User: The target is an Acinetobacter protein containing a BapA/Bap/LapF family prefix-like domain, and its sequence may cover just one domain: MKEIQLINKKTKEKIQLNADTVRIDQSSIVKIKISKSDIVQMSQDGTNLILVLRNGERLVVENFYANNHEGLMSSLVIEEQSGTLYWFDEVTKQYKQISRTDTFFKDRYIITIFLISCRKLGVDSDWYIAHWWSCSDRQW

The starting binder is a nanobody, numbered sequentially along its chain: QVQLQESGGGLVQAGGSLRLSCAASGSIGSDPVMTWYRQAPGKQREWVATMNSNGNLYYASSVEGRFTLSRDNAKNTVYLQMNSLKPEDTAVYYCNLASTSGTYWGQGTQVTVSS

Computed backbone of the complex, before any changes:
Amino acid sequence: MKEIQLINKKTKEKIQLNADTVRIDQSSIVKIKISKSDIVQMSQDGTNLILVLRNGERLVVENFYANNHEGLMSSLVIEEQSGTLYWFDEVTKQYKQISRTDTFFKDRYIITIFLISCRKLGVDSDWYIAHWWSCSDRQW
Amino acid sequence: QVQLQESGGGLVQAGGSLRLSCAASGSIGSDPVMTWYRQAPGKQREWVATMNSNGNLYYASSVEGRFTLSRDNAKNTVYLQMNSLKPEDTAVYYCNLASTSGTYWGQGTQVTVSS
């Protein structure tokens, strides 16, 4: 069993667990207390994230990928025994050290929601990055 | 459903070598991870070595430099080459497969290293 903290990205509510299988109902930060060097395999099975650890244990986060509703995704954060935090960037497949989850995800949540809204309005996200004011003007 | 069959165990003198095989059959699933464990009498099961689905290799410090994982691409078979064997390597060796479809165990094969 691993220590897991679920932080709901919308409500900021926190749930502390010790489990090998966790199910999330809304997009969340999944913070797991392990060494990132112990993770030998990450896999996706449908909407589930599966971690295989060096010691042969298997950790399953059910619905990790299912919370794409409105395009907001769940995030994996690894907490080392030292307290150091690493965010796993799904795009680059690389870990990035972060200082705190509340500050790191605060601005990224707002930007993600804004980009999803721009896509619903038919505005290219790359164009938005270059012309921030245009998507805001369409809100009325 | 996956079946795993280990082979290659036996009795060997210290300093000798053995090669264990783990052949997988059935519906393996995606992203297979093959792991060797060992369990000596009266001890907890110990992780030995892992090959992830990309072919990356991981070894316990007690065996690194002496044991080598390899795979036959055509046969769904992973091998554990065990060199410079010591009496403390005496154990039942288990093969494990973890994939998106689940976790599966072999029956184990006995390795005995005599001094």

Where do they meet?

Advisor: The site spans target strand residues Val40 to Asp45, Ile50, Val52 and Gly56 to Arg58, plus loop residues Arg54 and Asn55. All three binder CDRs reach it, as do framework Tyr37 and Trp47. Every structure and binding effect here comes from computation, not measurement. Each mutant is compared with the reference, the best design so far.

User: What do Asp31Asn and Ser99Asp do together?

Advisor: The mutant is predicted to bind more weakly. In the reference, CDR1 Asp31 hydrogen-bonds to target Ser43, and the backbone of CDR3 Ser99 bonds to target Arg58. The mutant has no reliable pose, so neither replacement can be singled out.

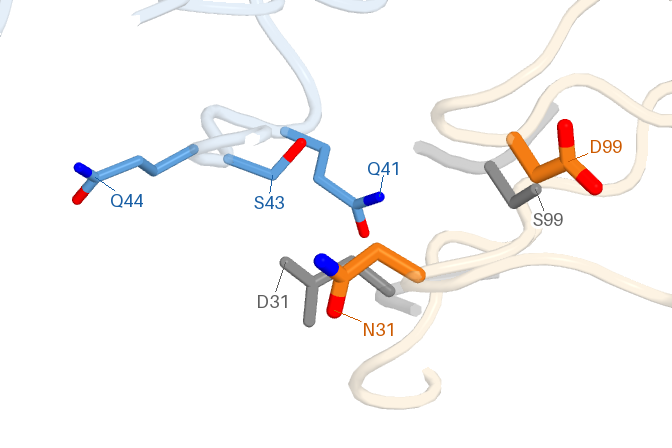
Asp31Asn and Ser99Asp with target Gln41, Ser43 and Gln44; close-ups show old side chains gray, new ones orange and target residues blue. These views use one predicted model apiece and draw its polar contacts as dashes; only those that persist from model to model count as bonds in the text.

User: And Ser30Arg, in CDR1?

Advisor: It is predicted to bind much more tightly. Ser30 makes no lasting target contact, whereas arginine forms a salt bridge with target Asp45 and a hydrogen bond to the Gln44 backbone. Its length and positive charge probably suit this acidic spot. This mutant becomes the reference.

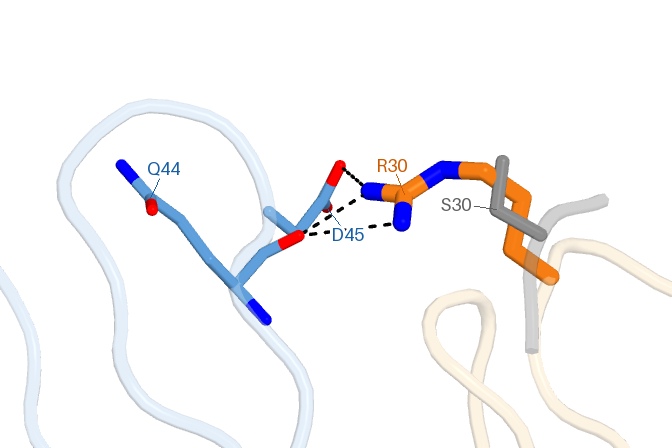
Ser30Arg with target Gln44 and Asp45.

User: What about Asp31Gln with Ser101Trp?

Advisor: Predicted binding is far weaker. Binder Asp31 rests against target Gln41 and bonds to Ser43, while CDR3 Ser101 only grazes target Arg58. Both replacements add bulk, but without a dependable pose the cause stays open.

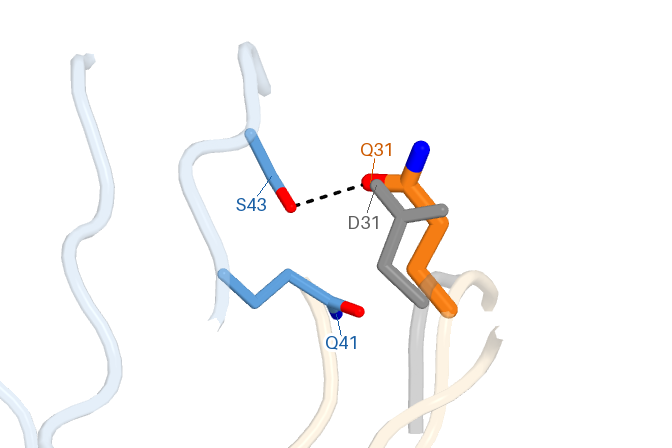
Asp31Gln with target Gln41 and Ser43.

User: Suppose CDR3 takes Ser101Thr and Gly102Lys.

Advisor: That pair is predicted to bind much more weakly. Thr101 only brushes target Asp45 and Arg58, and Lys102 loses glycine's faint contact with Arg58. Elsewhere, binder Thr50 loses its bond to the target Arg54 backbone, and binder Asp31 and Asn52 stop packing against Gln41 and Val40, respectively.

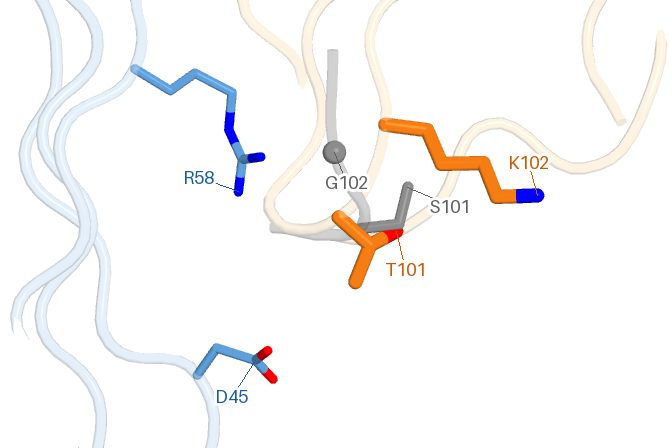
Ser101Thr and Gly102Lys with target Asp45 and Arg58.

User: How do Asn54Asp and Thr103Ser fare?

Advisor: Together they are predicted to bind more tightly. Before and after, binder position 54 in CDR2 just skims target Gln41, and position 103 in CDR3 skims Arg58. The contacts explain nothing here, and neither replacement can claim the credit. Both join Arg30 in the reference.

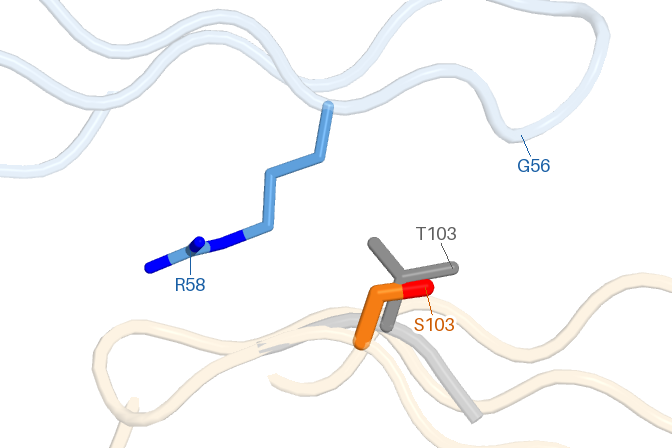
Thr103Ser with target Gly56 and Arg58.

User: What does Gly102Tyr do?

Advisor: Much weaker binding is predicted. The ring, like glycine, hardly meets target Arg58. Binder Asp31 and Tyr37 gain hydrogen bonds, but binder Asp31, Val33 and Asn52 lose packing along target Val40 and Gln41. CDR3 may need glycine's flexibility or small size to seat the rest of the binder.

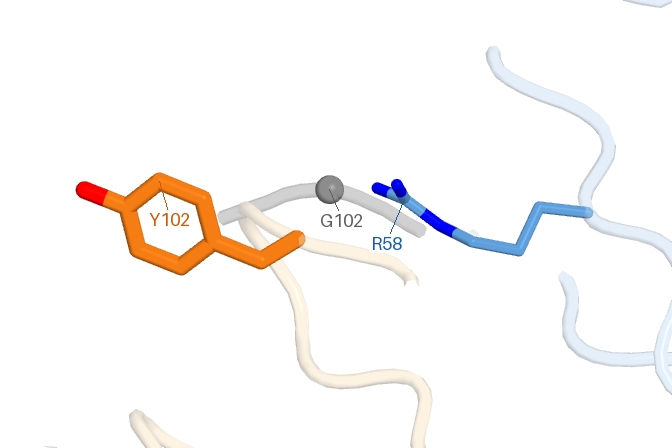
Gly102Tyr with target Arg58.

User: And Thr50Glu, in CDR2?

Advisor: This mutant is predicted to bind far more weakly. Thr50 hydrogen-bonds to the backbone of target Arg54, while glutamate yields no trustworthy pose. An arginine nearby might seem inviting for an acid, but a backbone contact probably calls for a short hydrogen-bond donor like threonine.

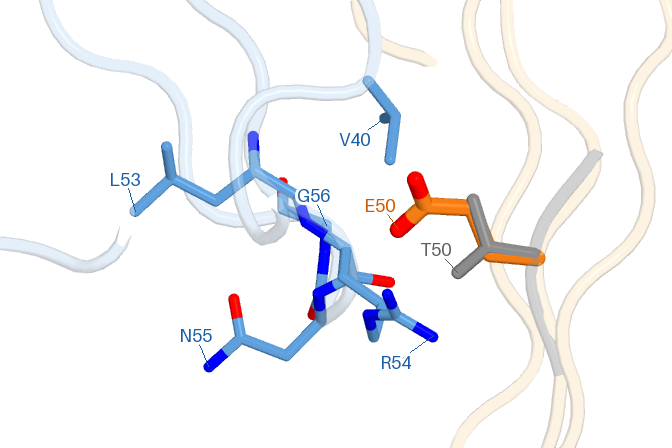
Thr50Glu, laid onto the reference pose, with target Val40 and Leu53 to Gly56.

User: What happens with Thr100Ile, in CDR3?

Advisor: It is predicted to bind much more weakly. Isoleucine keeps threonine's packing against target Asp45 and Ile50 and its backbone bond to Arg58. Around target Arg54 to Gly56, however, binder Tyr37 gains bonds while binder Thr35, Trp47 and Thr50 lose contacts. A small polar residue may suit Asp45 better, though the local contacts don't show why.

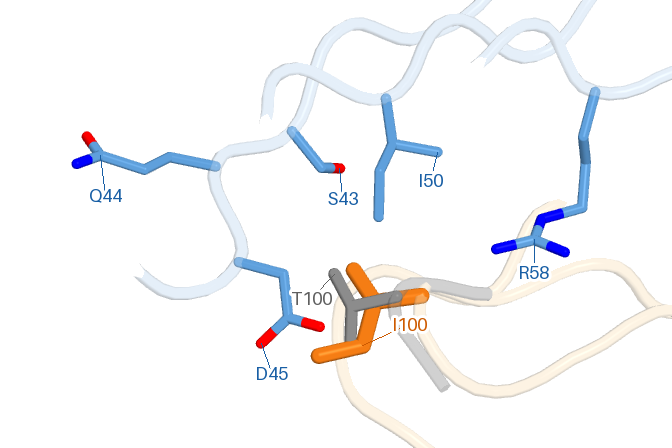
Thr100Ile with target Asp45, Ile50 and Arg58.

User: What about Arg30Ser with Asp54Asn?

Advisor: With both starting residues restored, the binder is predicted to bind far more weakly. Ser30 gives up the salt bridge to target Asp45 and the bond to Gln44, while binder position 54 remains marginal. Given the effect of Ser30Arg alone, losing arginine is the likely main cause.

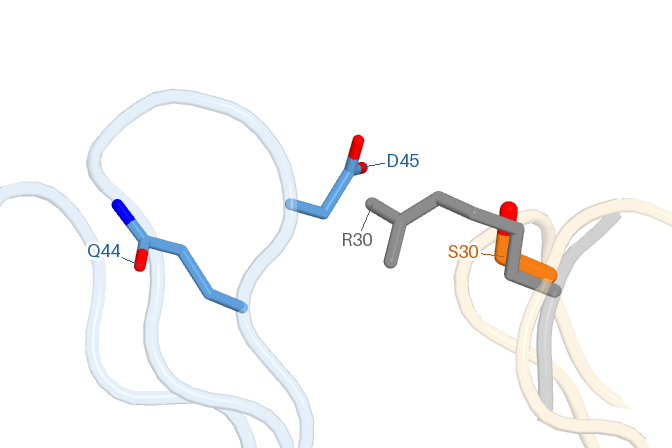
Arg30Ser with target Gln44 and Asp45.

User: And Ala98Asp with Ser99Tyr, in CDR3?

Advisor: The prediction is much weaker binding. Ala98 nestles against target Val52 and Arg58, and the Ser99 backbone bonds to Arg58. No convincing pose emerges for the mutant. A charge against valine or a bulky neighbouring ring could each be responsible.

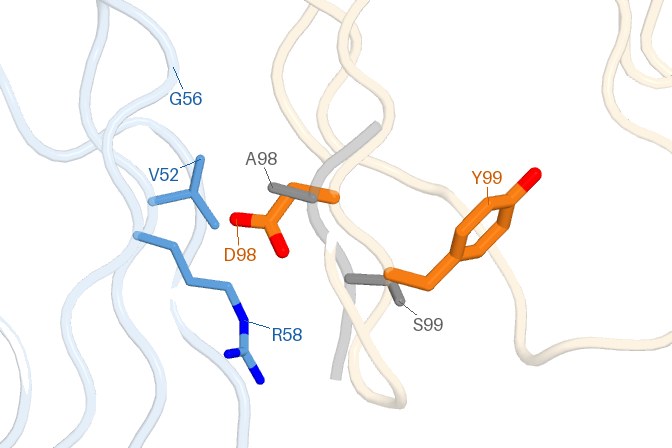
Ala98Asp and Ser99Tyr, laid onto the reference pose, with target Val52, Gly56 and Arg58.

User: How does Ser53Phe do, in CDR2?

Advisor: It is predicted to bind more weakly. Ser53 bonds to target Gln41 through both backbone and side chain. Phenylalanine keeps only the backbone bond and leans against target Arg138, Gln139 and Trp140. That new packing apparently fails to repay the lost hydroxyl.

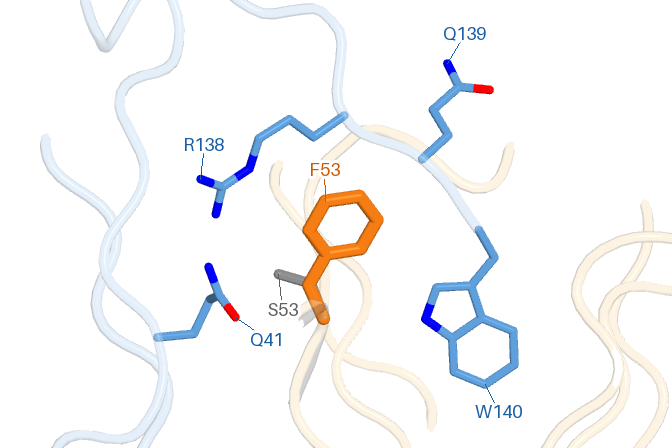
Ser53Phe, with the old binder laid onto the new pose, beside target Gln41, Arg138, Gln139 and Trp140.

User: What about Ser53Leu with Ser101Glu?

Advisor: This combination is predicted to bind much more weakly. Leu53 also loses the side-chain bond to target Gln41, without phenylalanine's extra packing. Glu101, like serine, scarcely reaches target Arg58 and forms no salt bridge. Either replacement may contribute.

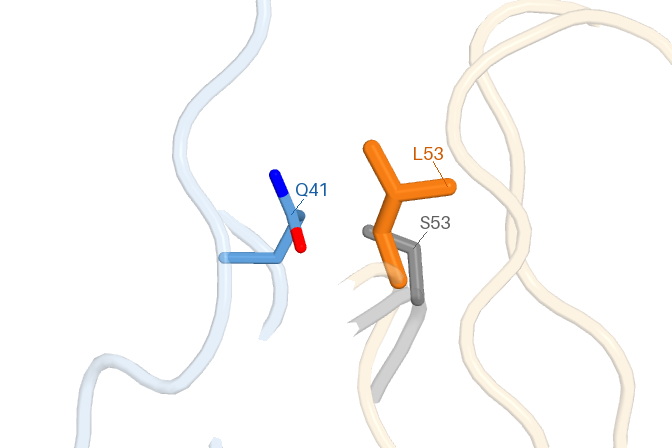
Ser53Leu with target Gln41.

User: And Thr50Asn with Gly102Arg?

Advisor: Predicted binding weakens sharply. The reference has Thr50 bonded to the target Arg54 backbone and Gly102 grazing Arg58, but the mutant cannot be placed reliably. Both binder positions are sensitive on their own, so this says little about asparagine itself.

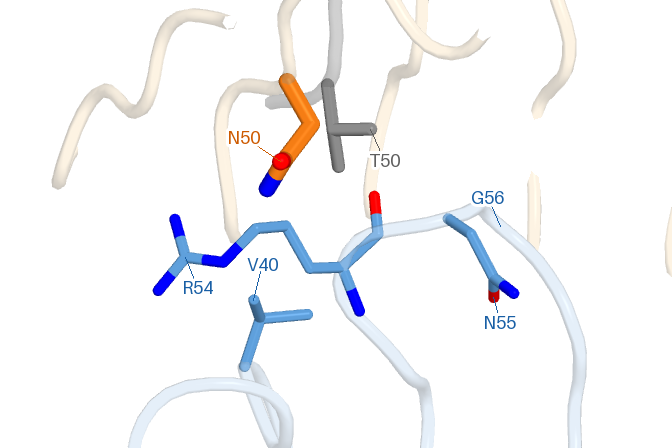
Thr50Asn with target Val40, Arg54, Asn55 and Gly56.

User: What does Gly102Asp do?

Advisor: It is predicted to bind far more weakly. Aspartate forms no salt bridge with target Arg58 and remains at its fringe. Binder Asp31 trades packing against target Gln41 for a backbone bond, and binder Thr35 and Asn52 lose packing. The resemblance to Gly102Tyr suggests that losing glycine is the problem.

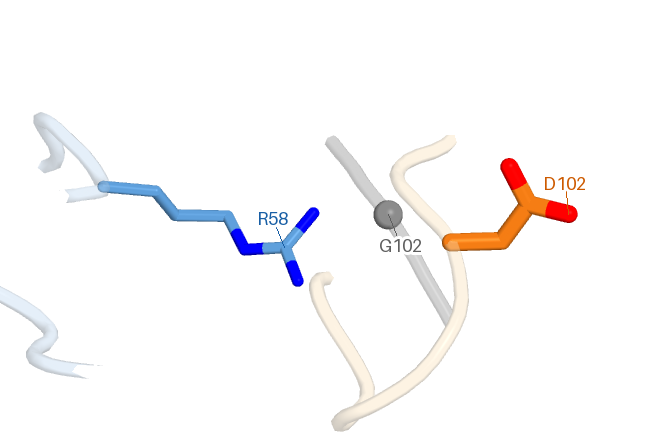
Gly102Asp with target Arg58.

User: What about Val33Thr with Gly102Pro?

Advisor: Much weaker binding is expected. Thr33 in CDR1 retains valine's contacts with target Gln41 and Val52, and Pro102 still only skims Arg58, but the pose shifts. Binder Ala98 and Ser101 gain backbone bonds, while Arg30 loses its hold on target Gln44 and Asp45. Rigid proline is a plausible cause, though it is not isolated.

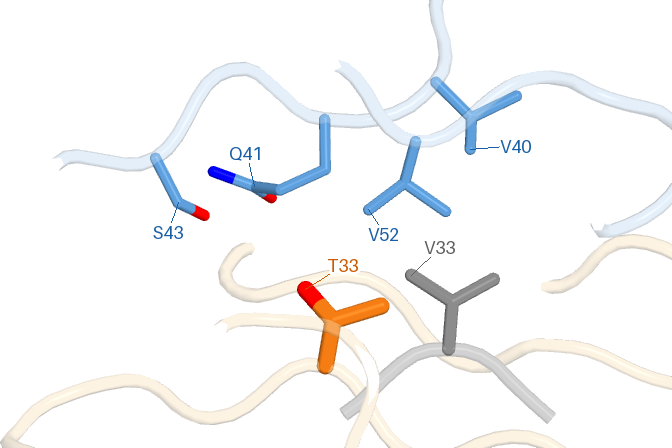
Val33Thr with target Val40, Gln41, Ser43 and Val52.

User: And Thr50Pro with Gly102Asp?

Advisor: The mutant is predicted to bind far more weakly. Proline lacks the hydroxyl that Thr50 can offer the target Arg54 backbone, and no credible pose remains. Gly102Asp alone, beside target Arg58, is damaging but keeps a pose, so proline probably adds disruption.

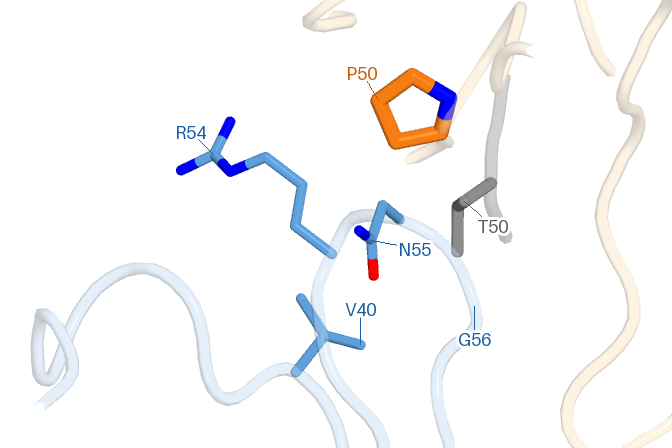
Thr50Pro, laid onto the reference pose, with target Val40, Arg54, Asn55 and Gly56.

User: Which design is best overall?

Advisor: The one carrying Ser30Arg, Asn54Asp and Thr103Ser. It has a confidently modelled interface and is predicted to bind much more tightly than the start.

Its sequence is: QVQLQESGGGLVQAGGSLRLSCAASGSIGRDPVMTWYRQAPGKQREWVATMNSDGNLYYASSVEGRFTLSRDNAKNTVYLQMNSLKPEDTAVYYCNLASTSGSYWGQGTQVTVSS

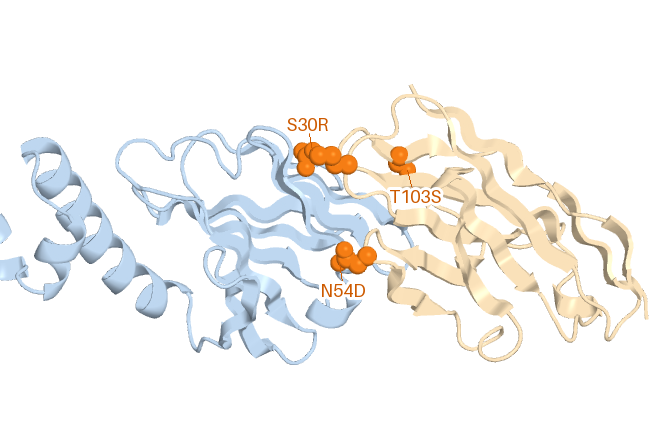
The final complex, with the target pale blue, the binder pale orange and side chains that differ from the start as orange spheres.

User: What does this target want from a binder?

Advisor: The predictions favor arginine at binder position 30, reaching target Gln44 and Asp45, and small hydroxyl side chains at 50 and 53, for the target Arg54 backbone and Gln41. They also favor threonine at 100, against target Asp45 and Ile50, and glycine at 102, despite its slight contact. Binder Asp54 and Ser103 are supported only as a pair.

Binder Asp31, Val33, Ala98 and Ser99 line the target strands, while Thr35, Tyr37, Trp47, Asn52 and Tyr58 cover Val40 and Arg54 to Gly56. None is replaced alone, so their individual needs remain uncertain.

The predictions argue against replacing Gly102, exchanging the hydroxyl residues at 50, 53 or 100 for greasier or charged ones, and adding an acid merely because a target arginine lies nearby.